We start with a nanobody sitting against the strands and neighbouring loops of its target, a molecular chaperone from Aggregatibacter, or possibly one domain of it.

Here is the target: MQRICKTLFFMTALLPFGVMAKVSVTNPTIIATQQAGEPSAIFMELHNSDNQAVNLAMVQSSQPANLVLHGTQNGKMITTTGIEIPAKGNVQLKPGGLHIMVFDSAKVLRAGERFPLTLMFDNGEKVAVDAAIVGH

And here is the starting binder: QVQLVESGGGLVQAGGSLRLSCAASGSVSSIALAGWYRQAPGKQRDFLAVIISDGDARYADSVKGRFTISRDNAKNTAYLQMNSLKVEDTAVYYCAAIPDVDDLKLYWGQGTQVTVSS

Structure prediction before any mutation:
Amino acid sequence: MQRICKTLFFMTALLPFGVMAKVSVTNPTIIATQQAGEPSAIFMELHNSDNQAVNLAMVQSSQPANLVLHGTQNGKMITTTGIEIPAKGNVQLKPGGLHIMVFDSAKVLRAGERFPLTLMFDNGEKVAVDAAIVGH
Amino acid sequence: QVQLVESGGGLVQAGGSLRLSCAASGSVSSIALAGWYRQAPGKQRDFLAVIISDGDARYADSVKGRFTISRDNAKNTAYLQMNSLKVEDTAVYYCAAIPDVDDLKLYWGQGTQVTVSS
């Protein structure tokens, strides 16, 4: 009767290093709509814990829509190519200021549901966000 | 309050053109966004085109290359130039606008009928 005794030495239980996101998001919201394709807007506060400024360059969603970075200049809505968050600073996306515009949403945005999005920064960081769909 | 009034609808043969207008009046500071939608009988209201204050415009795939949205800020008016019209473009056409960037509230017009005959 043959017994094979294999001593398996596991030496590779390294604790993973925690990687803290440099940009965090608070109170992400998106305005409810009544019609598919109706324009909407996403608001949030962005917090940069890094000692270097970062630029929000793109926003995407797994829910089909066109997401576009917008600002406001002299009471006019404008398209912007990025939103800079200063080193150790904060930026608020709000009506009358910087915001993410939502065009051509395939679905009606219903209050009480969530809207998934990914923020993509020029430092290569991606931040997943679930925005609350709220009434106007 | 803001009122939007569409005009320029009517009957046109397939392959023809129409230009729709949407005039905004009332408590309008600056039109931040204007758009066009349509609703055929028994269907949901469909997005067609949108234009913002800086002139950036976006279109539904179904109308790209045929429809052009534009605006005249001095007149608080948006336009939809519709070319190469097809029978399936028959619908009530609605204007929508955000007349105040600080509020982002969307207003709707009453609609104008477009009928494309074969």

Every structure and every shift in binding is computed, not measured. Numbering runs sequentially along each chain and follows no antibody scheme.

The binder's CDR2 loop lies along the target strand from Lys76 to Thr79. Its CDR3 reaches the target's Phe43, Gly96 and His136, while CDR1 and the framework meet the target around Gly37, Pro39 and Phe103. Each candidate is built on the best design so far, which we'll call the parent.

We begin with R58Y and D103S. The binder's Arg58, in CDR2, rests against the target's Val68 and Phe103, and its Asp103, in CDR3, makes a backbone hydrogen bond to the target's His136. If both go in, the predicted verdict for binding is about the same, so the parent stays. Tyr58 keeps the arginine's partners and adds a hydrogen bond to the target's Thr79, while Ser103 only grazes His136. A gain and a loss may be cancelling.

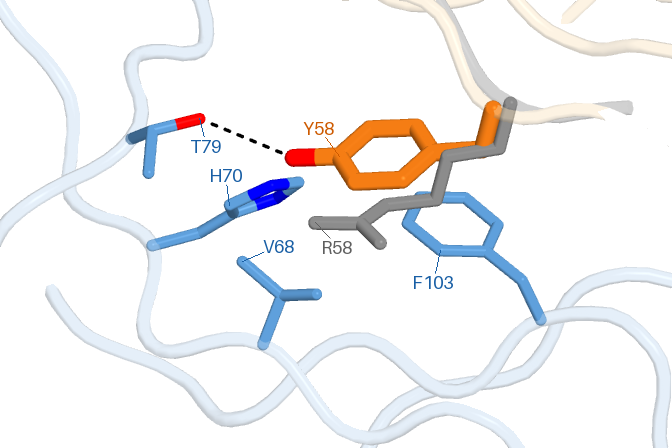
R58Y, with the old side chain gray, the new one orange, and the target's Val68, His70, Thr79 and Phe103 blue. These views use one predicted model apiece and draw its polar contacts as dashes; a bond that most other predictions lack is treated as absent in the text.

Now take R58N alone, replacing that same arginine beside the target's Val68 and Phe103. With the parent as the baseline, predicted affinity stays about level, and the change isn't kept. Asn58 hardly reaches Phe103, which suggests that the arginine's length and charge contribute little.

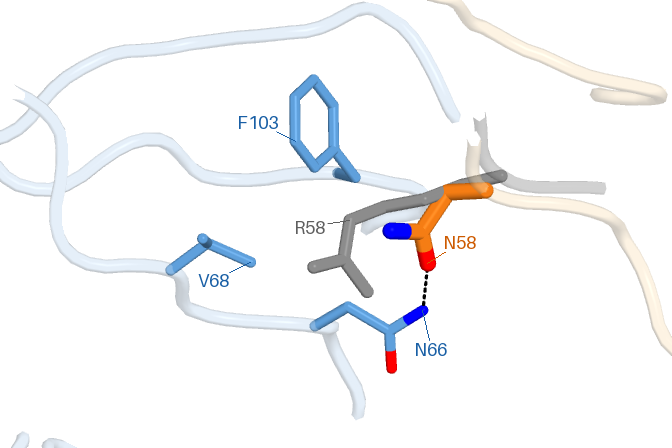
R58N beside the target's Asn66, Val68 and Phe103.

D102V changes a CDR3 aspartate that just brushes the target's Pro95 and Gly96. It seems to enhance affinity in the prediction, and this candidate becomes the parent. Val102 touches that loop just as lightly, but the binder's Val101 gains contact with the target's Lys76 and Gly96, and the binder's Arg45 hydrogen-bonds to the target's Gln35. Perhaps shedding an unpaired negative charge helps CDR3 settle.

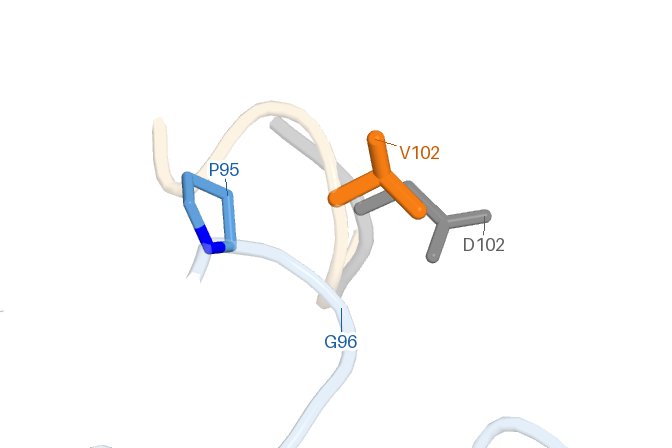
D102V next to the target's Pro95 and Gly96.

Next come D54N and L106F. In CDR2, Asp54 lies against the target's Ile78 and hydrogen-bonds to the backbone of Thr79; in CDR3, Leu106 leans on the target's Glu38 and Pro39. Introduce both and what you get is a steep decline in predicted binding, so we keep neither. Asn54 holds on to Ile78 but loses the bond, plausibly because an amide is a weaker acceptor than a carboxylate. Phe106 keeps the leucine's partners, though the binder's Leu33 comes off Pro39. Either change could be responsible.

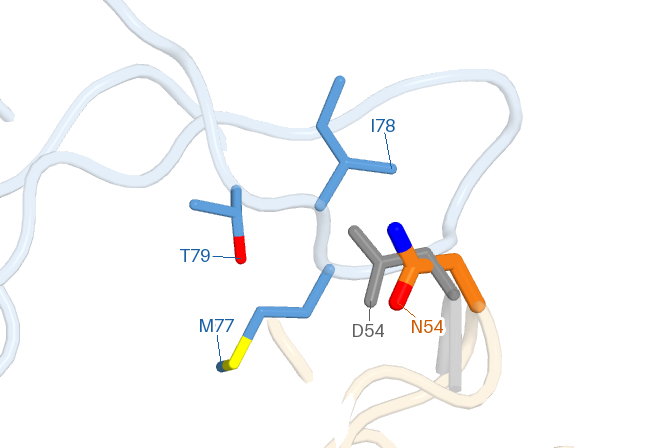
D54N along the target's Met77, Ile78 and Thr79.

Consider I52V with V101I. The binder's Ile52, in CDR2, nestles among the target's His70, Met77, Ile78 and Thr79. Its Val101 meets the target's Thr72, Gly75, Lys76, Met77 and Gly96. Against the parent, this candidate is predicted to be a far poorer binder, and it is dropped. Val52 loses His70 and Thr79, and Ile101 loses Lys76. Each change amounts to a single carbon, so at least one site appears closely fitted.

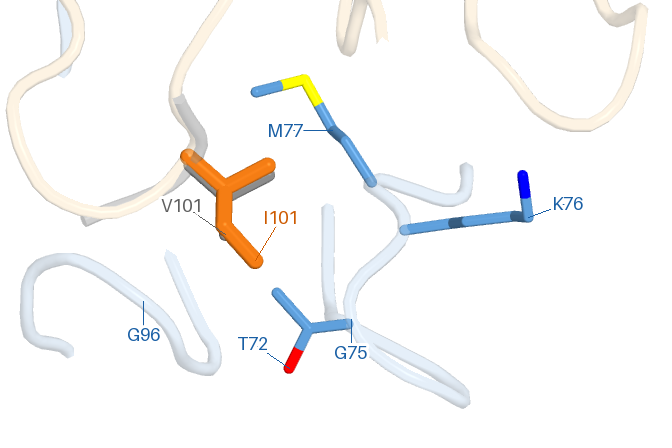
V101I among the target's Thr72, Gly75, Lys76, Met77 and Gly96.

S30D and I52P alter a CDR1 serine that skims the target's Lys76 and that same isoleucine on the target strand. By prediction, the pair likely disfavors complex formation heavily, and the parent stands. No reliable bound arrangement emerges, so we have no new contacts to read. Proline lacks a backbone hydrogen bond donor and may distort CDR2, though the aspartate could contribute too.

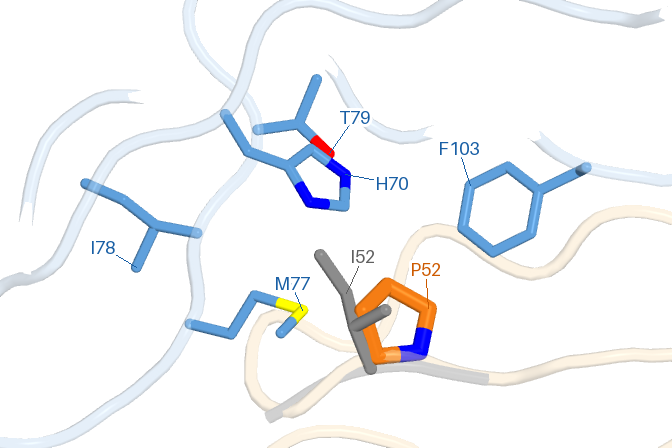
I52P laid onto the parent's pose, with the target's His70, Met77, Ile78, Thr79 and Phe103.

What about I52L with I98F? The binder's Ile52 spans the target's His70 and the strand around Met77, while Ile98, in CDR3, is only marginally in touch with the target's Pro39 and Met101. If these go in, the computed verdict is severe impairment, and neither is carried forward. This binder can't be placed with confidence either. Altered branching or added aromatic bulk might spoil the fit.

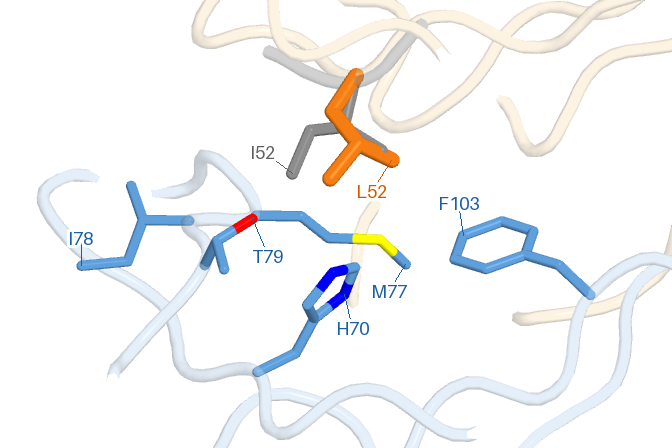
I52L with the target's His70, Met77, Ile78, Thr79 and Phe103.

Now we pair R58N with L104F. The binder's Arg58 still lies on the target's Val68 and Phe103, and Leu104, in CDR3, touches the target's Phe43. Taking the parent as the baseline, the pair raises predicted affinity, and both changes are kept. Asn58 rests on Phe103. Phe104 fills a largely hydrophobic pocket lined by the target's Ile31, Ala41, Phe43, Met77, Pro95, His99 and Met101. Since R58N alone was neutral earlier, the ring is the probable cause, reaching walls that leucine cannot.

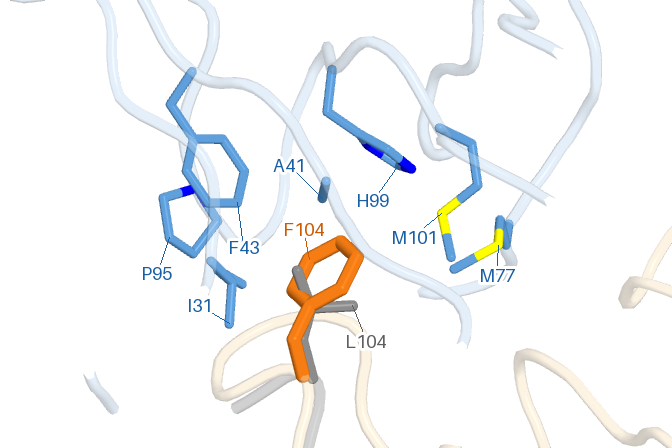
L104F amid the target's Ile31, Ala41, Phe43, Met77, Pro95, His99 and Met101.

V28I and V102R change a CDR1 valine with no lasting target contact and the CDR3 valine at the edge of the target's Pro95 and Gly96. They seem to leave predicted affinity roughly intact, so the parent remains. Ile28 finds no steady partner, and Arg102 only brushes the same loop. If arginine serves about as well as valine, the earlier gain here may have come from removing aspartate.

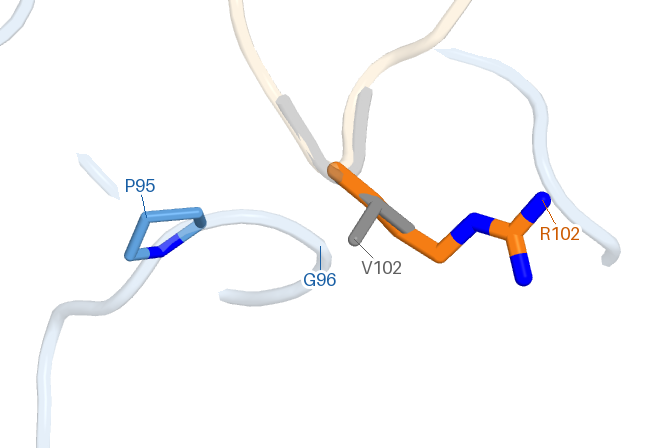
V102R near the target's Pro95 and Gly96.

Here is V28I again, this time with L106V. The binder's Val28 is off the interface, and its Leu106 lies on the target's Glu38 and Pro39. Make these changes and you get an improvement in modelled binding, and a new parent. Val106 keeps both partners, and Ile28 still has none. The binder's Leu33 trades the target's Phe103 for Met101, while its Tyr37 and Phe47 pick up the target's Pro39 and Phe103 respectively. A smaller side chain at 106 may let this face settle closer, although neither change is tested alone.

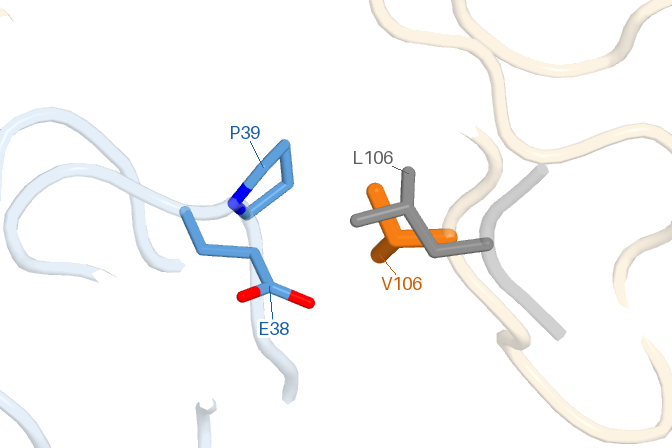
L106V against the target's Glu38 and Pro39.

D54N and D56T take us back to CDR2. Both aspartates hydrogen-bond to the target's Thr79, and Asp54 also contacts the target's Met77 and Ile78. Compared with the parent, the result is predicted to be a much poorer binder, and we set it aside. Its position on the target is uncertain. My inference is that neutral side chains hold Thr79 less well, which fits the bond lost earlier with Asn54.

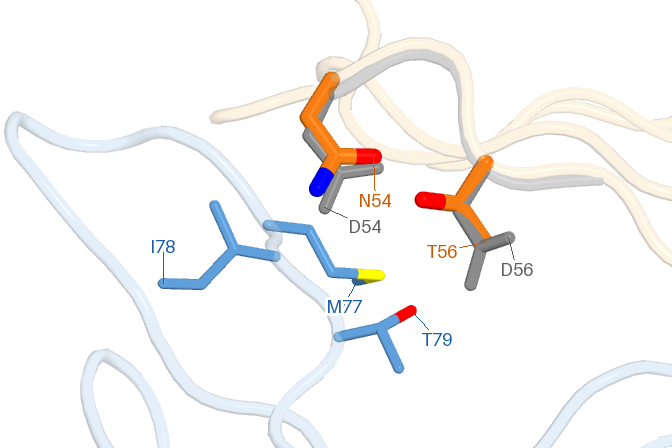
D54N and D56T laid onto the parent's pose, by the target's Met77, Ile78 and Thr79.

Take I52L with V101Y. The binder's Ile52 contacts the target's His70 and Met77 through Thr79, and its Val101 now sits against the target's Thr72, Met77 and Gly96. The modelling says this pair likely disfavors the complex by a wide margin, so it goes no further. Leu52 loses Thr79. Tyr101 adds a hydrogen bond to the backbone of Met77, but the binder's Ala32, Leu33 and Ser53 all give up contacts. The new shapes may be displacing their neighbours.

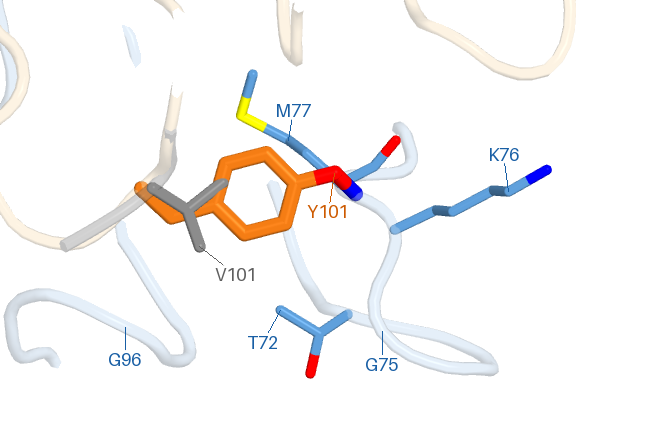
V101Y with the target's Thr72, Gly75, Lys76, Met77 and Gly96.

V101T swaps a methyl for a hydroxyl on that same valine, beside the target's Thr72, Met77 and Gly96. If it is introduced, the expected verdict is a large impairment of binding, and valine stays. We get no trustworthy picture of the complex. Because threonine has nearly the shape of valine, the likely cost is burying a polar group against methionine.

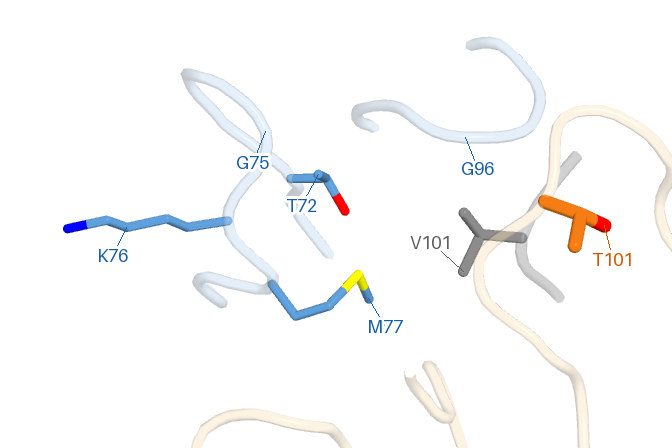
V101T alongside the target's Thr72, Gly75, Lys76, Met77 and Gly96.

Now look at I52L by itself, where the isoleucine touches the target's His70, Met77, Ile78 and Thr79. Relative to the parent, it lowers predicted affinity sharply and is discarded. Leu52 misses Thr79, the binder's Asp54 loses its bond to that residue's backbone, and the binder's Ser53 no longer presses against Met77. Leucine and isoleucine are the same size, so the position of the branch appears to be what keeps CDR2 seated. That could also account for the earlier candidates carrying I52L.

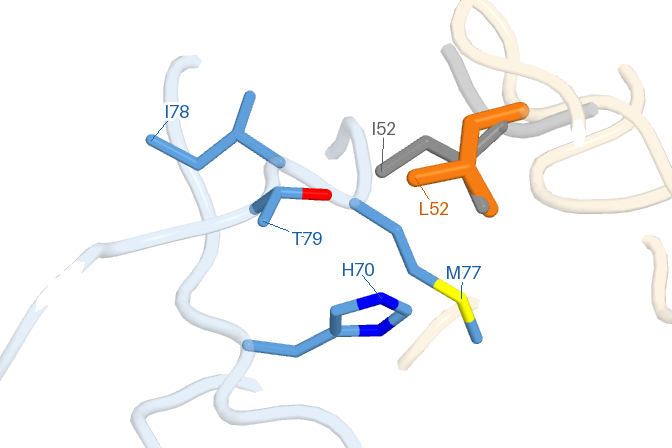
I52L beside the target's His70, Met77, Ile78 and Thr79.

F104I replaces the binder's ring in the pocket around the target's Phe43, Met77 and Met101. It seems to diminish computed affinity, so phenylalanine stays. Ile104 keeps the target's Ile31 and Ala41 and a backbone hydrogen bond to His136, but loses the rest of the pocket. As with leucine, being hydrophobic apparently can't make up for lacking the breadth of a ring.

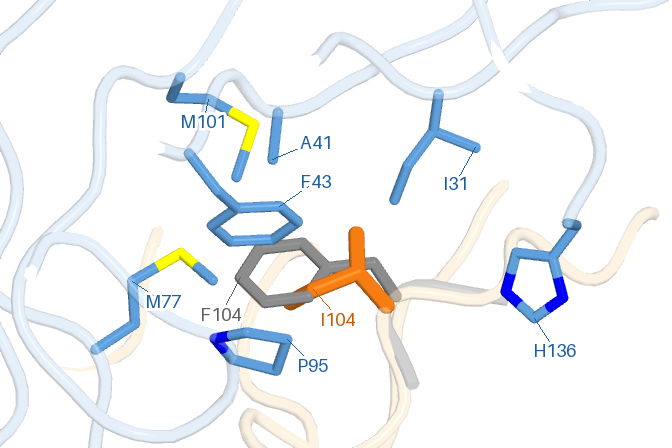
F104I among the target's Ile31, Ala41, Phe43, Met77, Pro95, Met101 and His136.

S53E and N58F both fall in CDR2. Ser53 lies against the target's Lys76 and Met77 and hydrogen-bonds to the latter's backbone, while Asn58 touches the target's Phe103. Introduce them and you get a decline in predicted binding, so the parent holds. Glu53 keeps only Lys76. Phe58 adds the target's Val68, but the binder's Phe47 comes off Phe103. Placing an acid beside the lysine may not repay the lost backbone bonds, though we can't separate the changes.

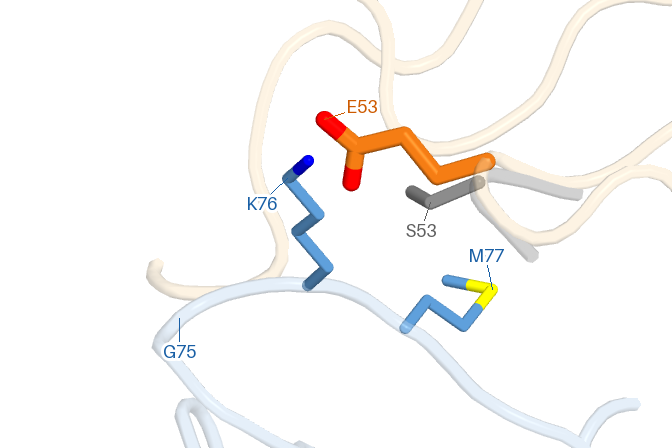
S53E by the target's Gly75, Lys76 and Met77.

Turn to L33A with N58L. Leu33, in CDR1, bridges the target's Pro39, Met77 and Met101, and the binder's Asn58 sits on the target's Phe103. Against the parent, the pair is predicted to leave a far weaker binder, and it isn't adopted. Ala33 touches Met101 and Phe103 but loses Pro39 and Met77, and Leu58 shifts to the target's Asn66. Alanine probably leaves a gap, although Leu58 may share the blame.

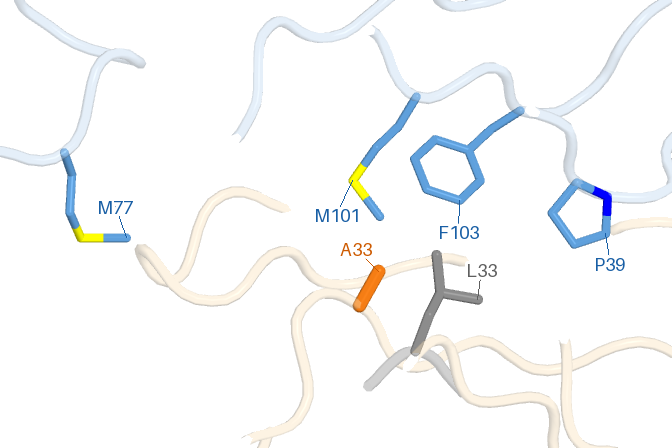
L33A facing the target's Pro39, Met77, Met101 and Phe103.

So the best design overall carries V28I, R58N, D102V, L104F and L106V. It is predicted to bind far better than the starting design, with a confidently modelled interface.

Here is its sequence: QVQLVESGGGLVQAGGSLRLSCAASGSISSIALAGWYRQAPGKQRDFLAVIISDGDANYADSVKGRFTISRDNAKNTAYLQMNSLKVEDTAVYYCAAIPDVVDFKVYWGQGTQVTVSS

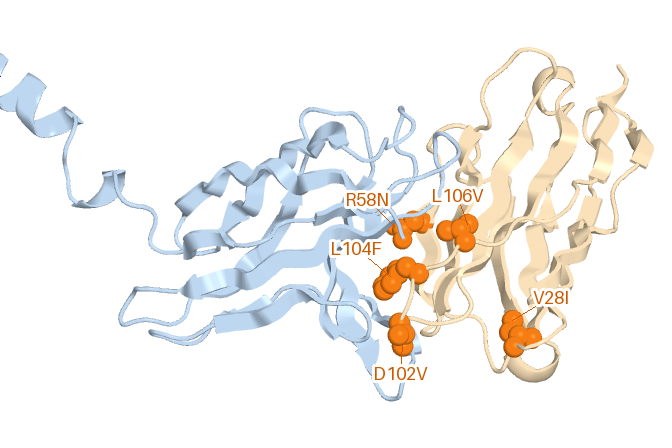
The whole final complex, with the target pale blue, the binder pale orange, and side chains that differ from the start as orange spheres.

What does this target want from a binder? The predictions favor a close hydrophobic fit around the target's Met77. On the binder, that means phenylalanine at 104 to fill the pocket, isoleucine at 52 and valine at 101, each supported by a single change. On the less direct evidence of paired changes, they favor the binder's Leu33, a compact valine at 106, and Ser53, Asp54 and Asp56 to hydrogen-bond along the target strand.

There is more freedom at binder position 102, where valine or arginine appears preferable to aspartate, and at 58, where arginine, asparagine and tyrosine all seem acceptable, though phenylalanine and leucine appear only in candidates predicted to bind less well. The predictions argue against reshaping the side chain at 52, adding polarity or probably bulk at 101, giving up the ring at 104, or trading away CDR2's hydrogen bonds. At the closely fitted positions, even a conservative change can carry a large predicted cost.